The target is 5-formyltetrahydrofolate cyclo-ligase-like isoform X2 from Liolophura japonica.

Target sequence: MVKHSYLPLDCLCLRQNRRLSLSIIQVHKSLLSLAMLLKMPQYQQSRRVSVFLSMKDEIQTHKIMEDLFSSRKDCFIPQYSKAGMKMVRLDSTADYNSLPETRWKIKQPALDDVREDALDTGGLDLILMPGLGFTKRGLRLGRGKGYYDNYLRLCRKKGSNPLTIALAYSVQILDDIPMSESDVPVDHVLFADKSEMRQ

Starting nanobody, numbered sequentially along the chain: EVQLVESGGGLVQPGGSLRLSCAASDYIFIAYVIGWYRQAPGKGREFVAAISRYDITEYADSVKGRFTISRDNSKNTVYLQMNSLRAEDTAVYYCAAIPPFIDEVAYWGQGTQVTVSS

The predicted pose of the binder on its target:
């Protein structure tokens, strides 16, 4: 039972079909998920938003960052360390382009890059949530160590309760994911149906 | 608790070849960069090579051109093909799982001995 819930996405979707789905199809699916997000009243009303910096096989968030800047919303991005994760200000597209990459091509601010911490300046209204897989009910399979689960608990401790939204490819949607007591479900999961790929 | 299992170590003559294997659990193989470190007698562990799930590779300068890292997604296994082996390659080789966000090994294998001697 438990192995069934963890294995199908990890084994089948990411190993066997990933090459076929990482090209033009994923670009189109990203655009549909972006359109869905932009129509949400909760996104439109938000002011202080965190956005993850996408890995290759995730929904690409660059267009979301551009919308945040053009809409005069405050954009925050993850900064990881041994102590955990912070959400720190990103000022512009130029700021994004200047970010260093890890040797694995993951953009993030350097550890000694001192930036405004969202929790010190008013918290977040909305967090875009990354993951390897999601259920329609908001269960999330993360990339280990519980960075986002821990961050959400920290937000609540400081009196902040951001709305959480996941953008997912349809191949990332699972029937079930086992959750521990420390895991925090996502409030909304947005994904494009395959029938919406009529281009 | 065991997340990474190495195999393929042994005794080989200078100029010879060995192929190391590291089998990982499904989650570790997908979420982490998988690589190899080595520890010679009396020295600390040093980076050898690593490969991300997107086939991005890194090599230590001392092994470039002689070692090739690869992955087989159907077997959750990373391979280190070691050619043109030298006495200074003698070490315990450890498979390592490295988070892509921070430069810190999260999981180590138990190690496999490689000995290059005539």
């Amino acid at each position: 039972m438990v192995k069934h819930s963890y294995l199908p996405l990890d084994c089948l979707c990411l190993r066997q079909n990933r090459r076929l789905s990482l090209s033009i199809i994923q670009v189109h699916k990203s655009l549909l998920s972006l359109a869905m997000l932009l129509k949400m009243p909760q996104y439109q009303q938000s002011r202080r938003v965190s956005v993850f910096l996408s890995m290759k096989d995730e929904i690409q968030t660059h267009k979301i960052m551009e919308d945040l800047f053009s809409s005069r919303k405050d954009c925050f991005i993850p900064q990881y360390s041994k102590a955990g994760m912070k959400m720190v200000r990103l000022d512009s597209t130029a700021d994004y382009n200047s970010l260093p990459e890890t040797r694995w091509k993951i953009k993030q601010p350097a550890l000694d890059d001192v930036r405004e911490d969202a929790l010190d300046t008013g918290g977040l209204d909305l967090i875009l949530m990354p993951g390897l897989g999601f259920t329609k009910r908001g269960l999330r399979l993360g990339r280990g160590k519980g960075y986002y689960d821990n961050y959400l608990r920290l937000c609540r401790k400081k009196g902040s309760n951001p709305l959480t939204i996941a953008l997912a490819y349809s191949v990332q949607i699972l029937d079930d994911i086992p959750m521990s007591e420390s895991d925090v479900p996502v409030d909304h999961v947005l994904f494009a149906d395959k029938s919406e790929m009529r281009q | 608790e065991v997340q990474l299992v190495e195999s393929g170590g042994g005794l080989v003559q200078p100029g010879g070849s060995l192929r190391l294997s590291c089998a990982a659990s499904d989650y570790i193989f997908i979420a982490y960069v998988i690589g190899w470190y080595r520890q010679a007698p009396g020295k600390g562990r040093e980076f050898v090579a690593a490969i991300s799930r997107y086939d991005i590779t890194e090599y230590a300068d001392s092994v470039k051109g002689r070692f090739t890292i690869s992955r087989d997604n159907s077997k959750n296994t990373v391979y280190l093909q070691m050619n043109s082996l030298r006495a200074e390659d003698t070490a315990v080789y450890y498979c390592a799982a490295i988070p892509p966000f921070i430069d810190e090994v999260a999981y180590w294998g138990q190690g496999t001995q490689v000995t290059v001697s005539s």

Nothing here has been measured: every structure and every effect on binding is a computed prediction.

In which direction does Phe101Leu, in the binder's CDR3, move binding?

Result: Sharply downward in the prediction. Phe101 lies against the target's Met55, Tyr80, Ile106 and Arg143, and its backbone hydrogen-bonds to Gln108. With leucine, the binder cannot be placed reliably, which suggests that this pocket needs the broad aromatic ring.

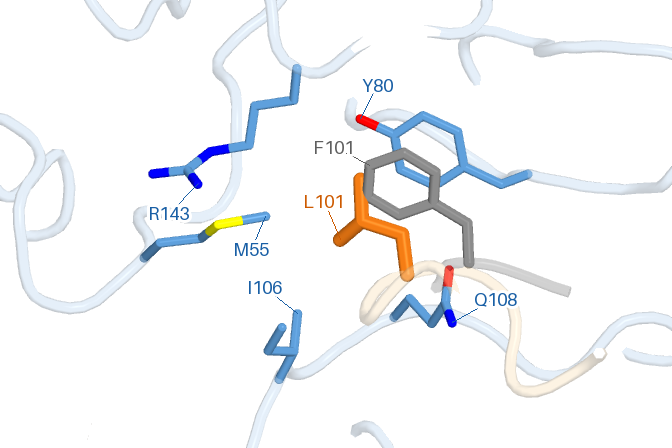
Phe101Leu near the target's Met55, Tyr80, Ile106, Gln108 and Arg143, with the old side chain gray, the new one orange and target residues blue. Throughout, dashed lines are the polar contacts of just the one model drawn; the discussion ignores those that don't recur across predictions.

Does Val33Met, in CDR1, make a stronger or a weaker candidate?

Result: Weaker, the model suggests. Valine rests on the target's Trp104, and methionine reaches Arg103 as well. But the binder's Ala50, Ile56 and Glu58 all lose touch with Trp104, so the longer chain probably disturbs the fit around that ring.

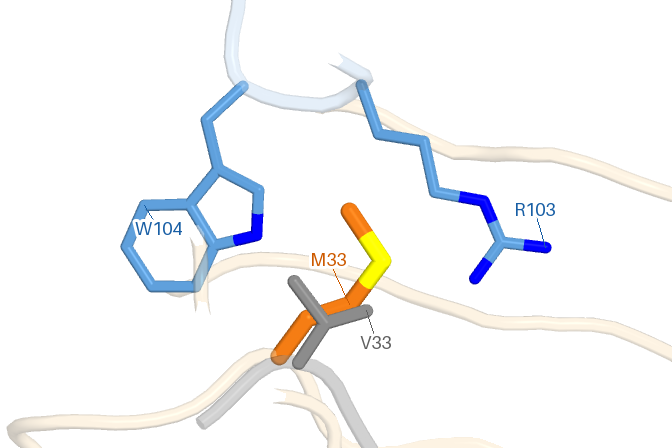
Val33Met beside the target's Arg103 and Trp104.

Is the design with Ala106Asp, in CDR3, worse at binding than the best so far?

Result: No, it is predicted to be better, and the change stays. Alanine makes no lasting contact, whereas aspartate lies against the target's Lys145 and hydrogen-bonds to it through the backbone. A negative charge plausibly suits this positive neighbor.

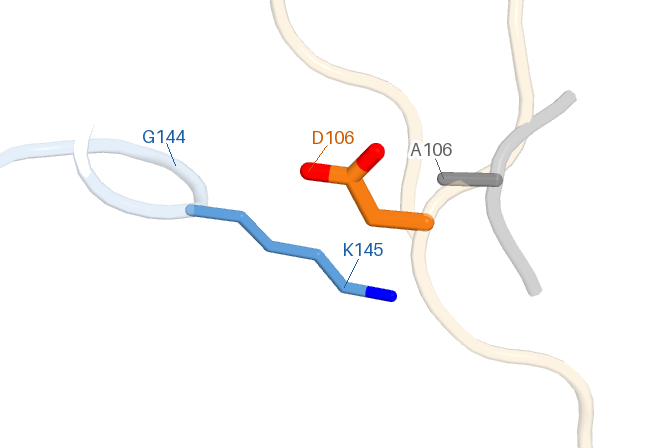
Ala106Asp with the target's Gly144 and Lys145.

How do Ile102Tyr and Tyr107Pro, both in CDR3, affect affinity?

Result: They are predicted to lower it greatly. The binder's Ile102 had touched the target's Tyr80 and Ser81, and its Tyr107 had touched Lys145; now no dependable binding arrangement emerges. Tyrosine may be too bulky, or proline may distort the loop, but the two effects cannot be separated.

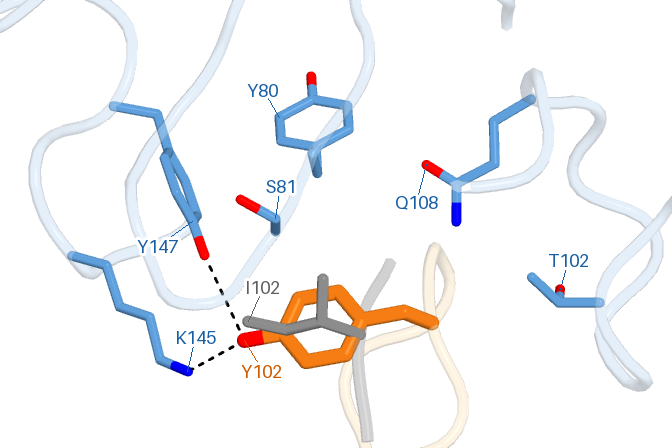
Ile102Tyr among the target's Tyr80, Ser81, Thr102, Gln108, Lys145 and Tyr147.

How does Ala50Gly, in CDR2, alter recognition of the target?

Result: Modelled recognition improves, and glycine is carried forward. Alanine presses on the target's Trp104, while glycine hardly reaches it. The binder's framework Phe47 now meets that ring, although Ser52 and Pro100 let go. Removing a methyl group may let the tryptophan settle more comfortably.

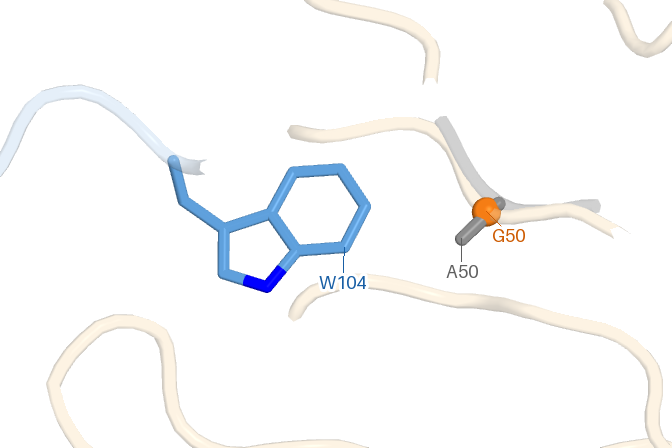
Ala50Gly next to the target's Trp104.

Which way does binding move with Ile30Leu in CDR1 and Arg53Ser in CDR2?

Result: Upward in the model, and both are kept. Leu30 retains isoleucine's contacts with the target's Leu14 and Leu132, leaves Arg18, and adds a backbone hydrogen bond to Arg143. Ser53 gives up a salt bridge to the target's Asp57 but removes a positive charge from beside Arg143. Either the better backbone contact or the reduced repulsion could account for the gain.

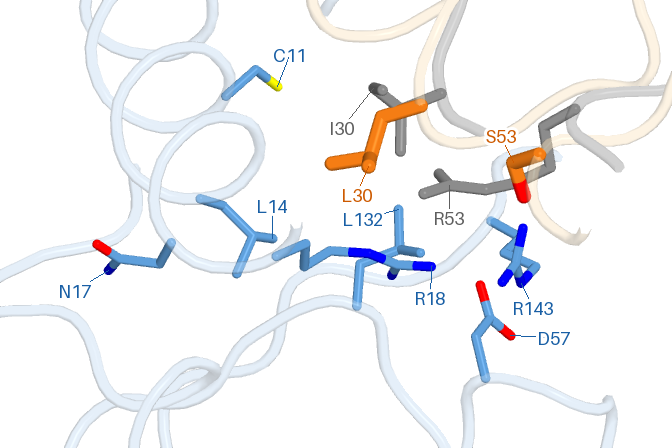
Ile30Leu and Arg53Ser with the target's Cys11, Leu14, Asn17, Arg18, Asp57, Leu132 and Arg143.

Is the candidate stronger or weaker with Gly50Ala, which restores the original CDR2 residue?

Result: Weaker, by prediction, so glycine remains. The methyl group touches the target's Trp104 again, and the binder's Phe47 loses its hold on the ring. This supports the idea that empty space is useful here.

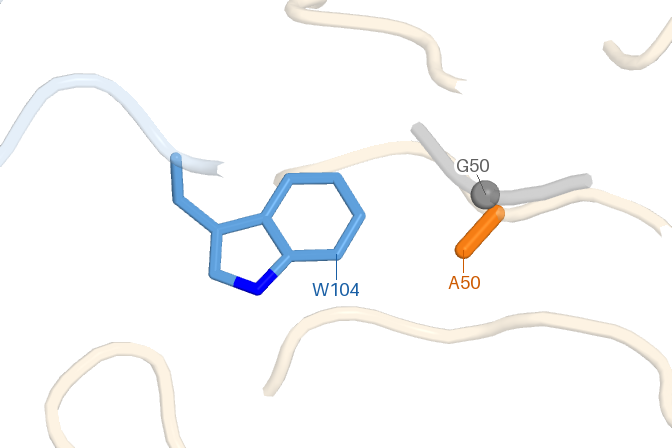
Gly50Ala beside the target's Trp104.

Does Gly50Gln, at the same position, bind worse than the best design so far?

Result: Yes, it is predicted to be far worse. Where glycine only grazes the target's Trp104, glutamine leaves the model unable to settle on a complex. Crowding is the likely reason, since the outcome worsens from glycine to alanine to glutamine.

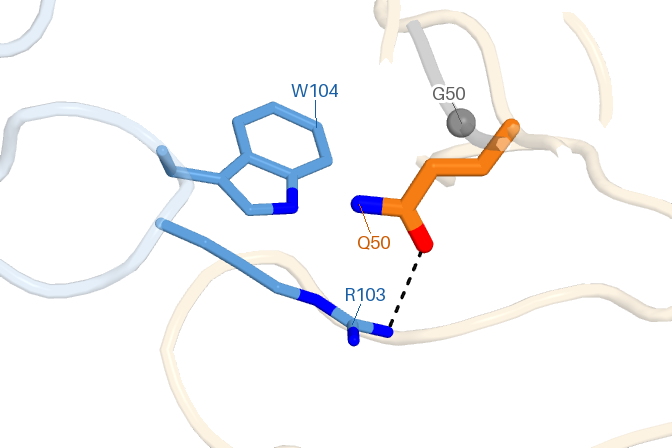
Gly50Gln near the target's Arg103 and Trp104.

What does Ala31Asp, in CDR1, do to affinity?

Result: Computed affinity falls steeply. Alanine sits against the target's Arg143 and bonds to it through the backbone. Aspartate trades that bond for a salt bridge and a hydrogen bond to the Gly144 backbone, which sounds attractive. Yet the binder's Tyr27 loses its contacts with Leu141, Gly142 and Arg143, so the new pairing may come at the cost of the loop's fit.

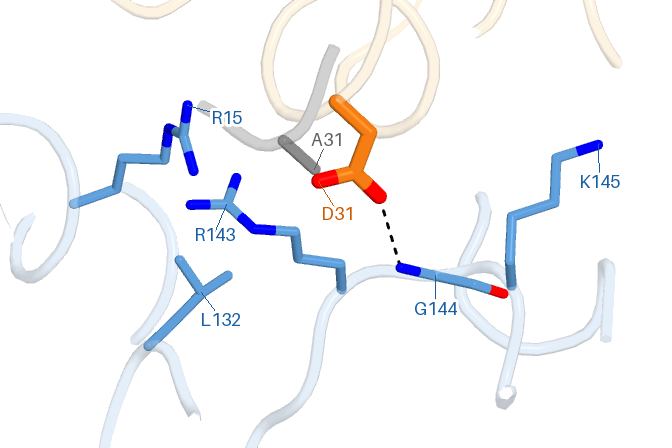
Ala31Asp with the target's Arg15, Leu132, Arg143, Gly144 and Lys145.

What happens to recognition with Pro99Asp, in CDR3?

Result: It improves in the prediction, and this becomes the best design so far. Proline scarcely reaches the target's Trp104 and Lys145. Aspartate forms a salt bridge with Lys145 and both touches and hydrogen-bonds to Tyr147. An acid seems to pay here because it finds a positive charge and a hydrogen-bond donor together.

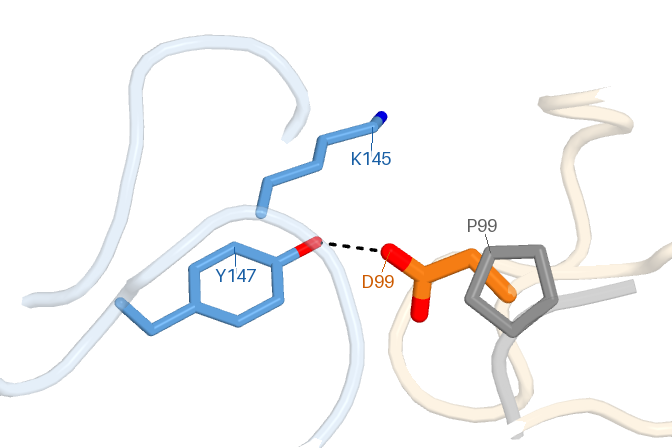
Pro99Asp facing the target's Lys145 and Tyr147.

In which direction do Ser53Gly in CDR2 and Asp103Leu in CDR3 shift binding?

Result: Steeply downward, the model predicts. Serine and glycine both make little contact at position 53. The binder's Asp103, however, has a salt bridge to the target's Arg103 and a hydrogen bond to Trp104, and leucine can supply neither. That loss is the likelier cause, though neither change is tested alone.

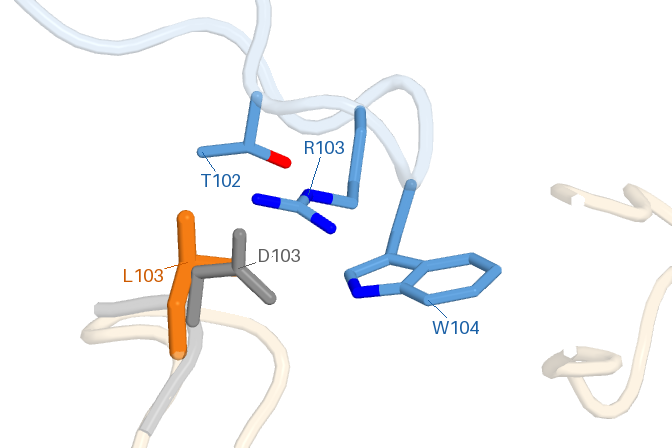
Asp103Leu beside the target's Thr102, Arg103 and Trp104.

Do Leu30Met in CDR1 and Ser53Phe in CDR2 give a stronger or a weaker candidate?

Result: A weaker one is expected. Methionine keeps leucine's contacts with the target's Arg15 and Arg143 and adds Cys11 and Leu14, while phenylalanine reaches Met55 and Arg143. Meanwhile the binder's Tyr54 loses its hydrogen bond to the target's Trp104 backbone. The added bulk may shift CDR2, but neither change can be singled out.

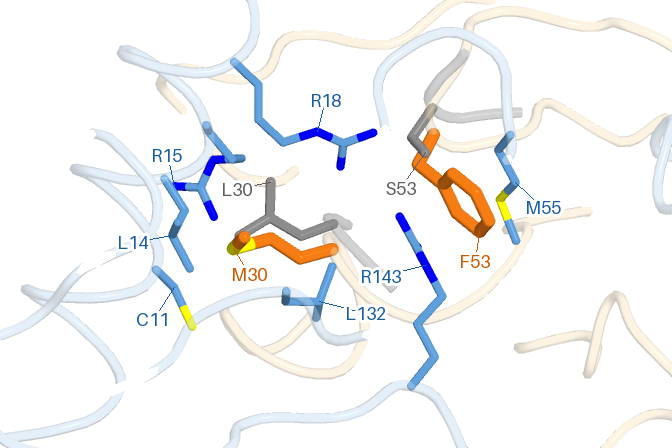
Leu30Met and Ser53Phe among the target's Cys11, Leu14, Arg15, Arg18, Met55, Leu132 and Arg143.

Is the design with Phe101Ile, in CDR3, a worse binder than the best so far?

Result: Yes, worse in the model. Isoleucine holds on to the target's Met55, Tyr80 and Gln108 but loses phenylalanine's contacts with Ile106, Arg143 and Tyr147. The binder's Leu30 and Ala31 also slip from Arg143. As with leucine earlier, a smaller aliphatic chain apparently cannot fill the ring's place.

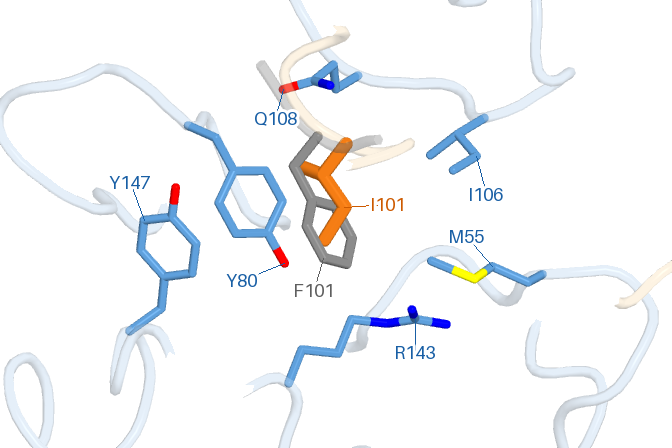
Phe101Ile with the target's Met55, Tyr80, Ile106, Gln108, Arg143 and Tyr147.

How does Glu58Gly, in CDR2, affect affinity?

Result: Predicted affinity is about the same, and the change is not adopted. Glutamate lies against the target's Arg103 and Trp104, whereas glycine only brushes Trp104. Those contacts seem to contribute little.

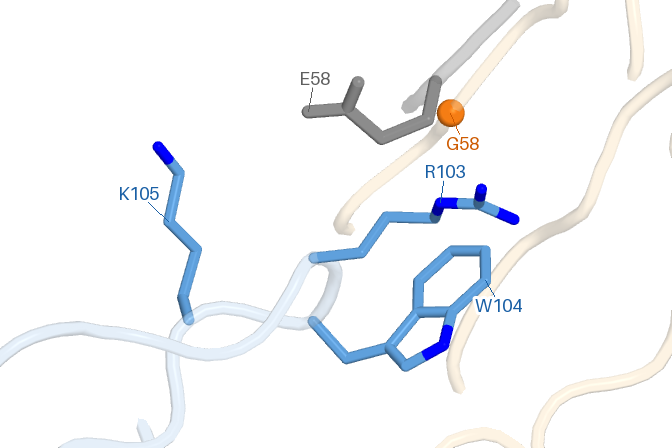
Glu58Gly near the target's Arg103, Trp104 and Lys105.

How do Tyr32Asp in CDR1 and Ile98Leu in CDR3 alter recognition?

Result: Modelled recognition worsens. Tyr32 rests on the target's Gly144, a contact that aspartate loses without pairing with nearby Arg143. The binder's Leu30 and Asn76 also lose hydrogen bonds to Arg143 and Arg15, respectively. Both residues at position 98 hardly touch the target, so a loosened CDR1 is plausible, though the pair leaves the cause uncertain.

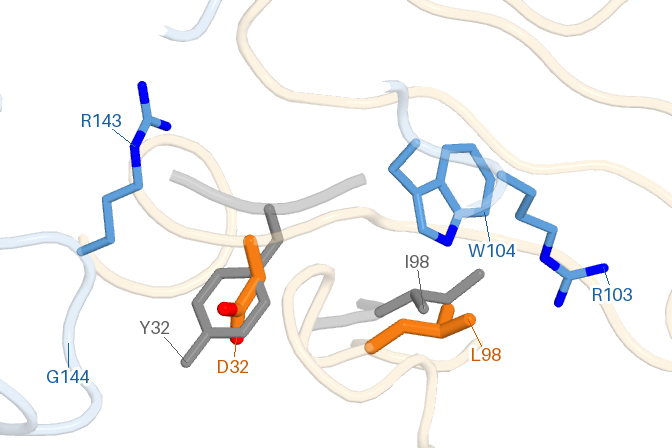
Tyr32Asp and Ile98Leu with the target's Arg103, Trp104, Arg143 and Gly144.

Which way does Glu58Lys, in CDR2, move binding?

Result: Neither way to any clear degree in the prediction, so glutamate stays. Lysine keeps the contacts with the target's Arg103 and Trp104 while bringing a positive charge near Lys105. With both removal and charge reversal tolerated, this position appears undemanding.

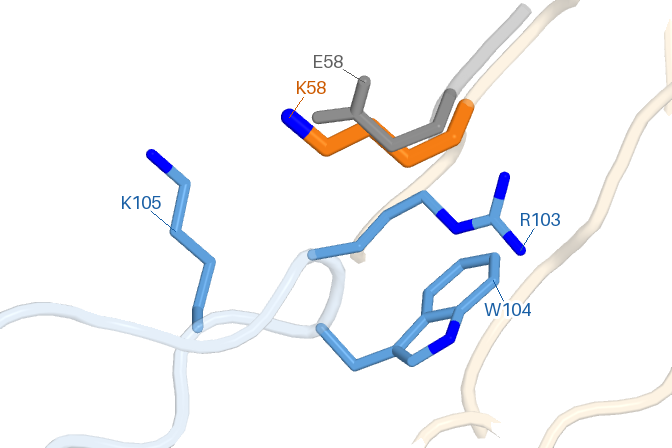
Glu58Lys beside the target's Arg103, Trp104 and Lys105.

Does Leu30Tyr, in CDR1, make a stronger or a weaker candidate?

Result: Neither; the model finds it roughly equivalent, and leucine remains. Tyrosine preserves the backbone bond to the target's Arg143, hydrogen-bonds to Arg15 and extends to Leu14 and Arg18. The binder's Ala31 loses contact with Arg143, which may offset those gains.

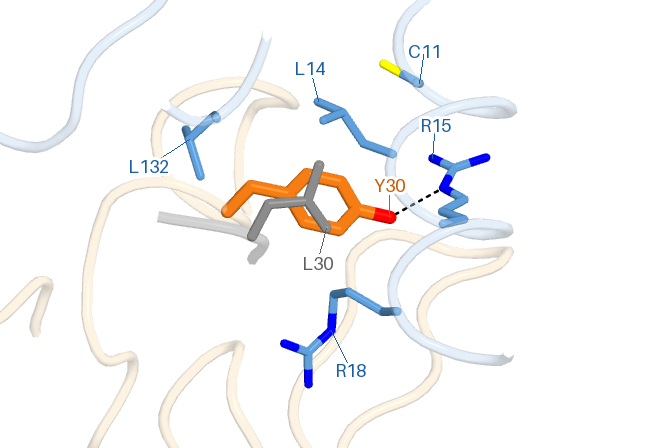
Leu30Tyr among the target's Cys11, Leu14, Arg15, Arg18 and Leu132.

Is the design with Ile56Phe, in CDR2, worse at binding than the best so far?

Result: No, they are predicted to be comparable, and isoleucine is retained. Both side chains lie against the target's Trp104 and Lys105. The binder's Ser53 gains a hydrogen bond to Asp57 without evident benefit. Either hydrophobic shape seems adequate here.

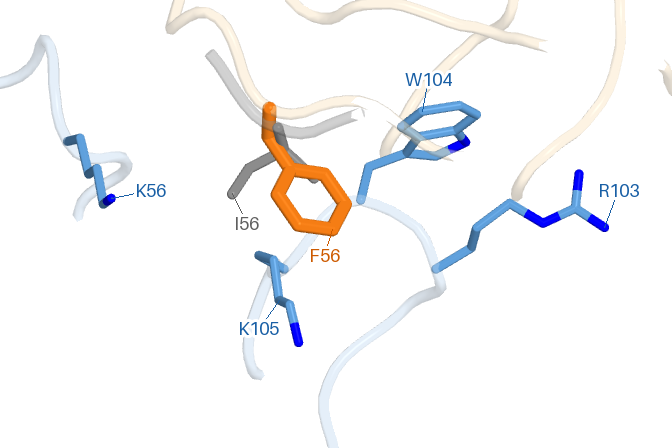
Ile56Phe with the target's Lys56, Arg103, Trp104 and Lys105.

The best design overall carries Ile30Leu, Ala50Gly, Arg53Ser, Pro99Asp and Ala106Asp. It is predicted to bind far better than the starting nanobody, with a confidently modelled interface.

Final sequence: EVQLVESGGGLVQPGGSLRLSCAASDYIFLAYVIGWYRQAPGKGREFVAGISSYDITEYADSVKGRFTISRDNSKNTVYLQMNSLRAEDTAVYYCAAIDPFIDEVDYWGQGTQVTVSS

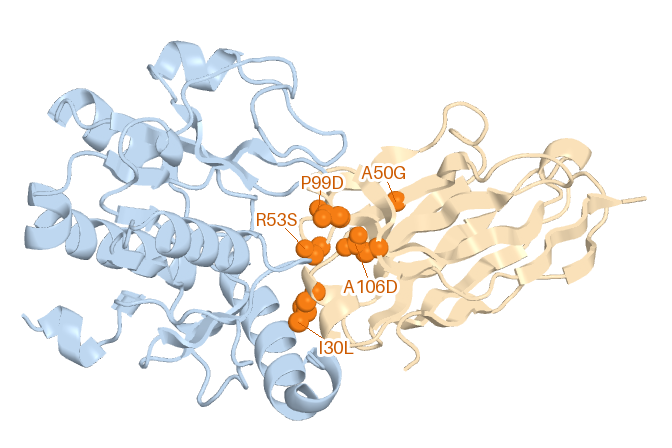
The whole final complex, with the target pale blue, the binder pale orange and the side chains that differ from the start as orange spheres.

So what does this target want from a binder? In CDR3, the predictions favor the aromatic Phe101, spanning the target's Met55, Tyr80, Ile106, Arg143 and Tyr147. They favor acids around it: the binder's Asp99 and Asp106 pair with the target's Lys145, and its Asp103 with the target's Arg103, although that last benefit is not isolated.

Around the target's Trp104, they favor room: glycine at binder position 50 and a compact valine at 33, with Phe47 touching the ring. In CDR1, they favor a small Ala31, with Tyr27 and Tyr32 against the target's Leu141 to Gly144 stretch. Leu30 and Ser53 are favored as a pair, while positions 30, 56 and 58 tolerate some variety.

The changes to avoid, on these predictions, are a smaller aliphatic chain at binder position 101, added bulk at 33 or 50, and aspartate at 31. Even on this positively charged surface, a new salt bridge seems to help only when the neighboring residues keep their fit.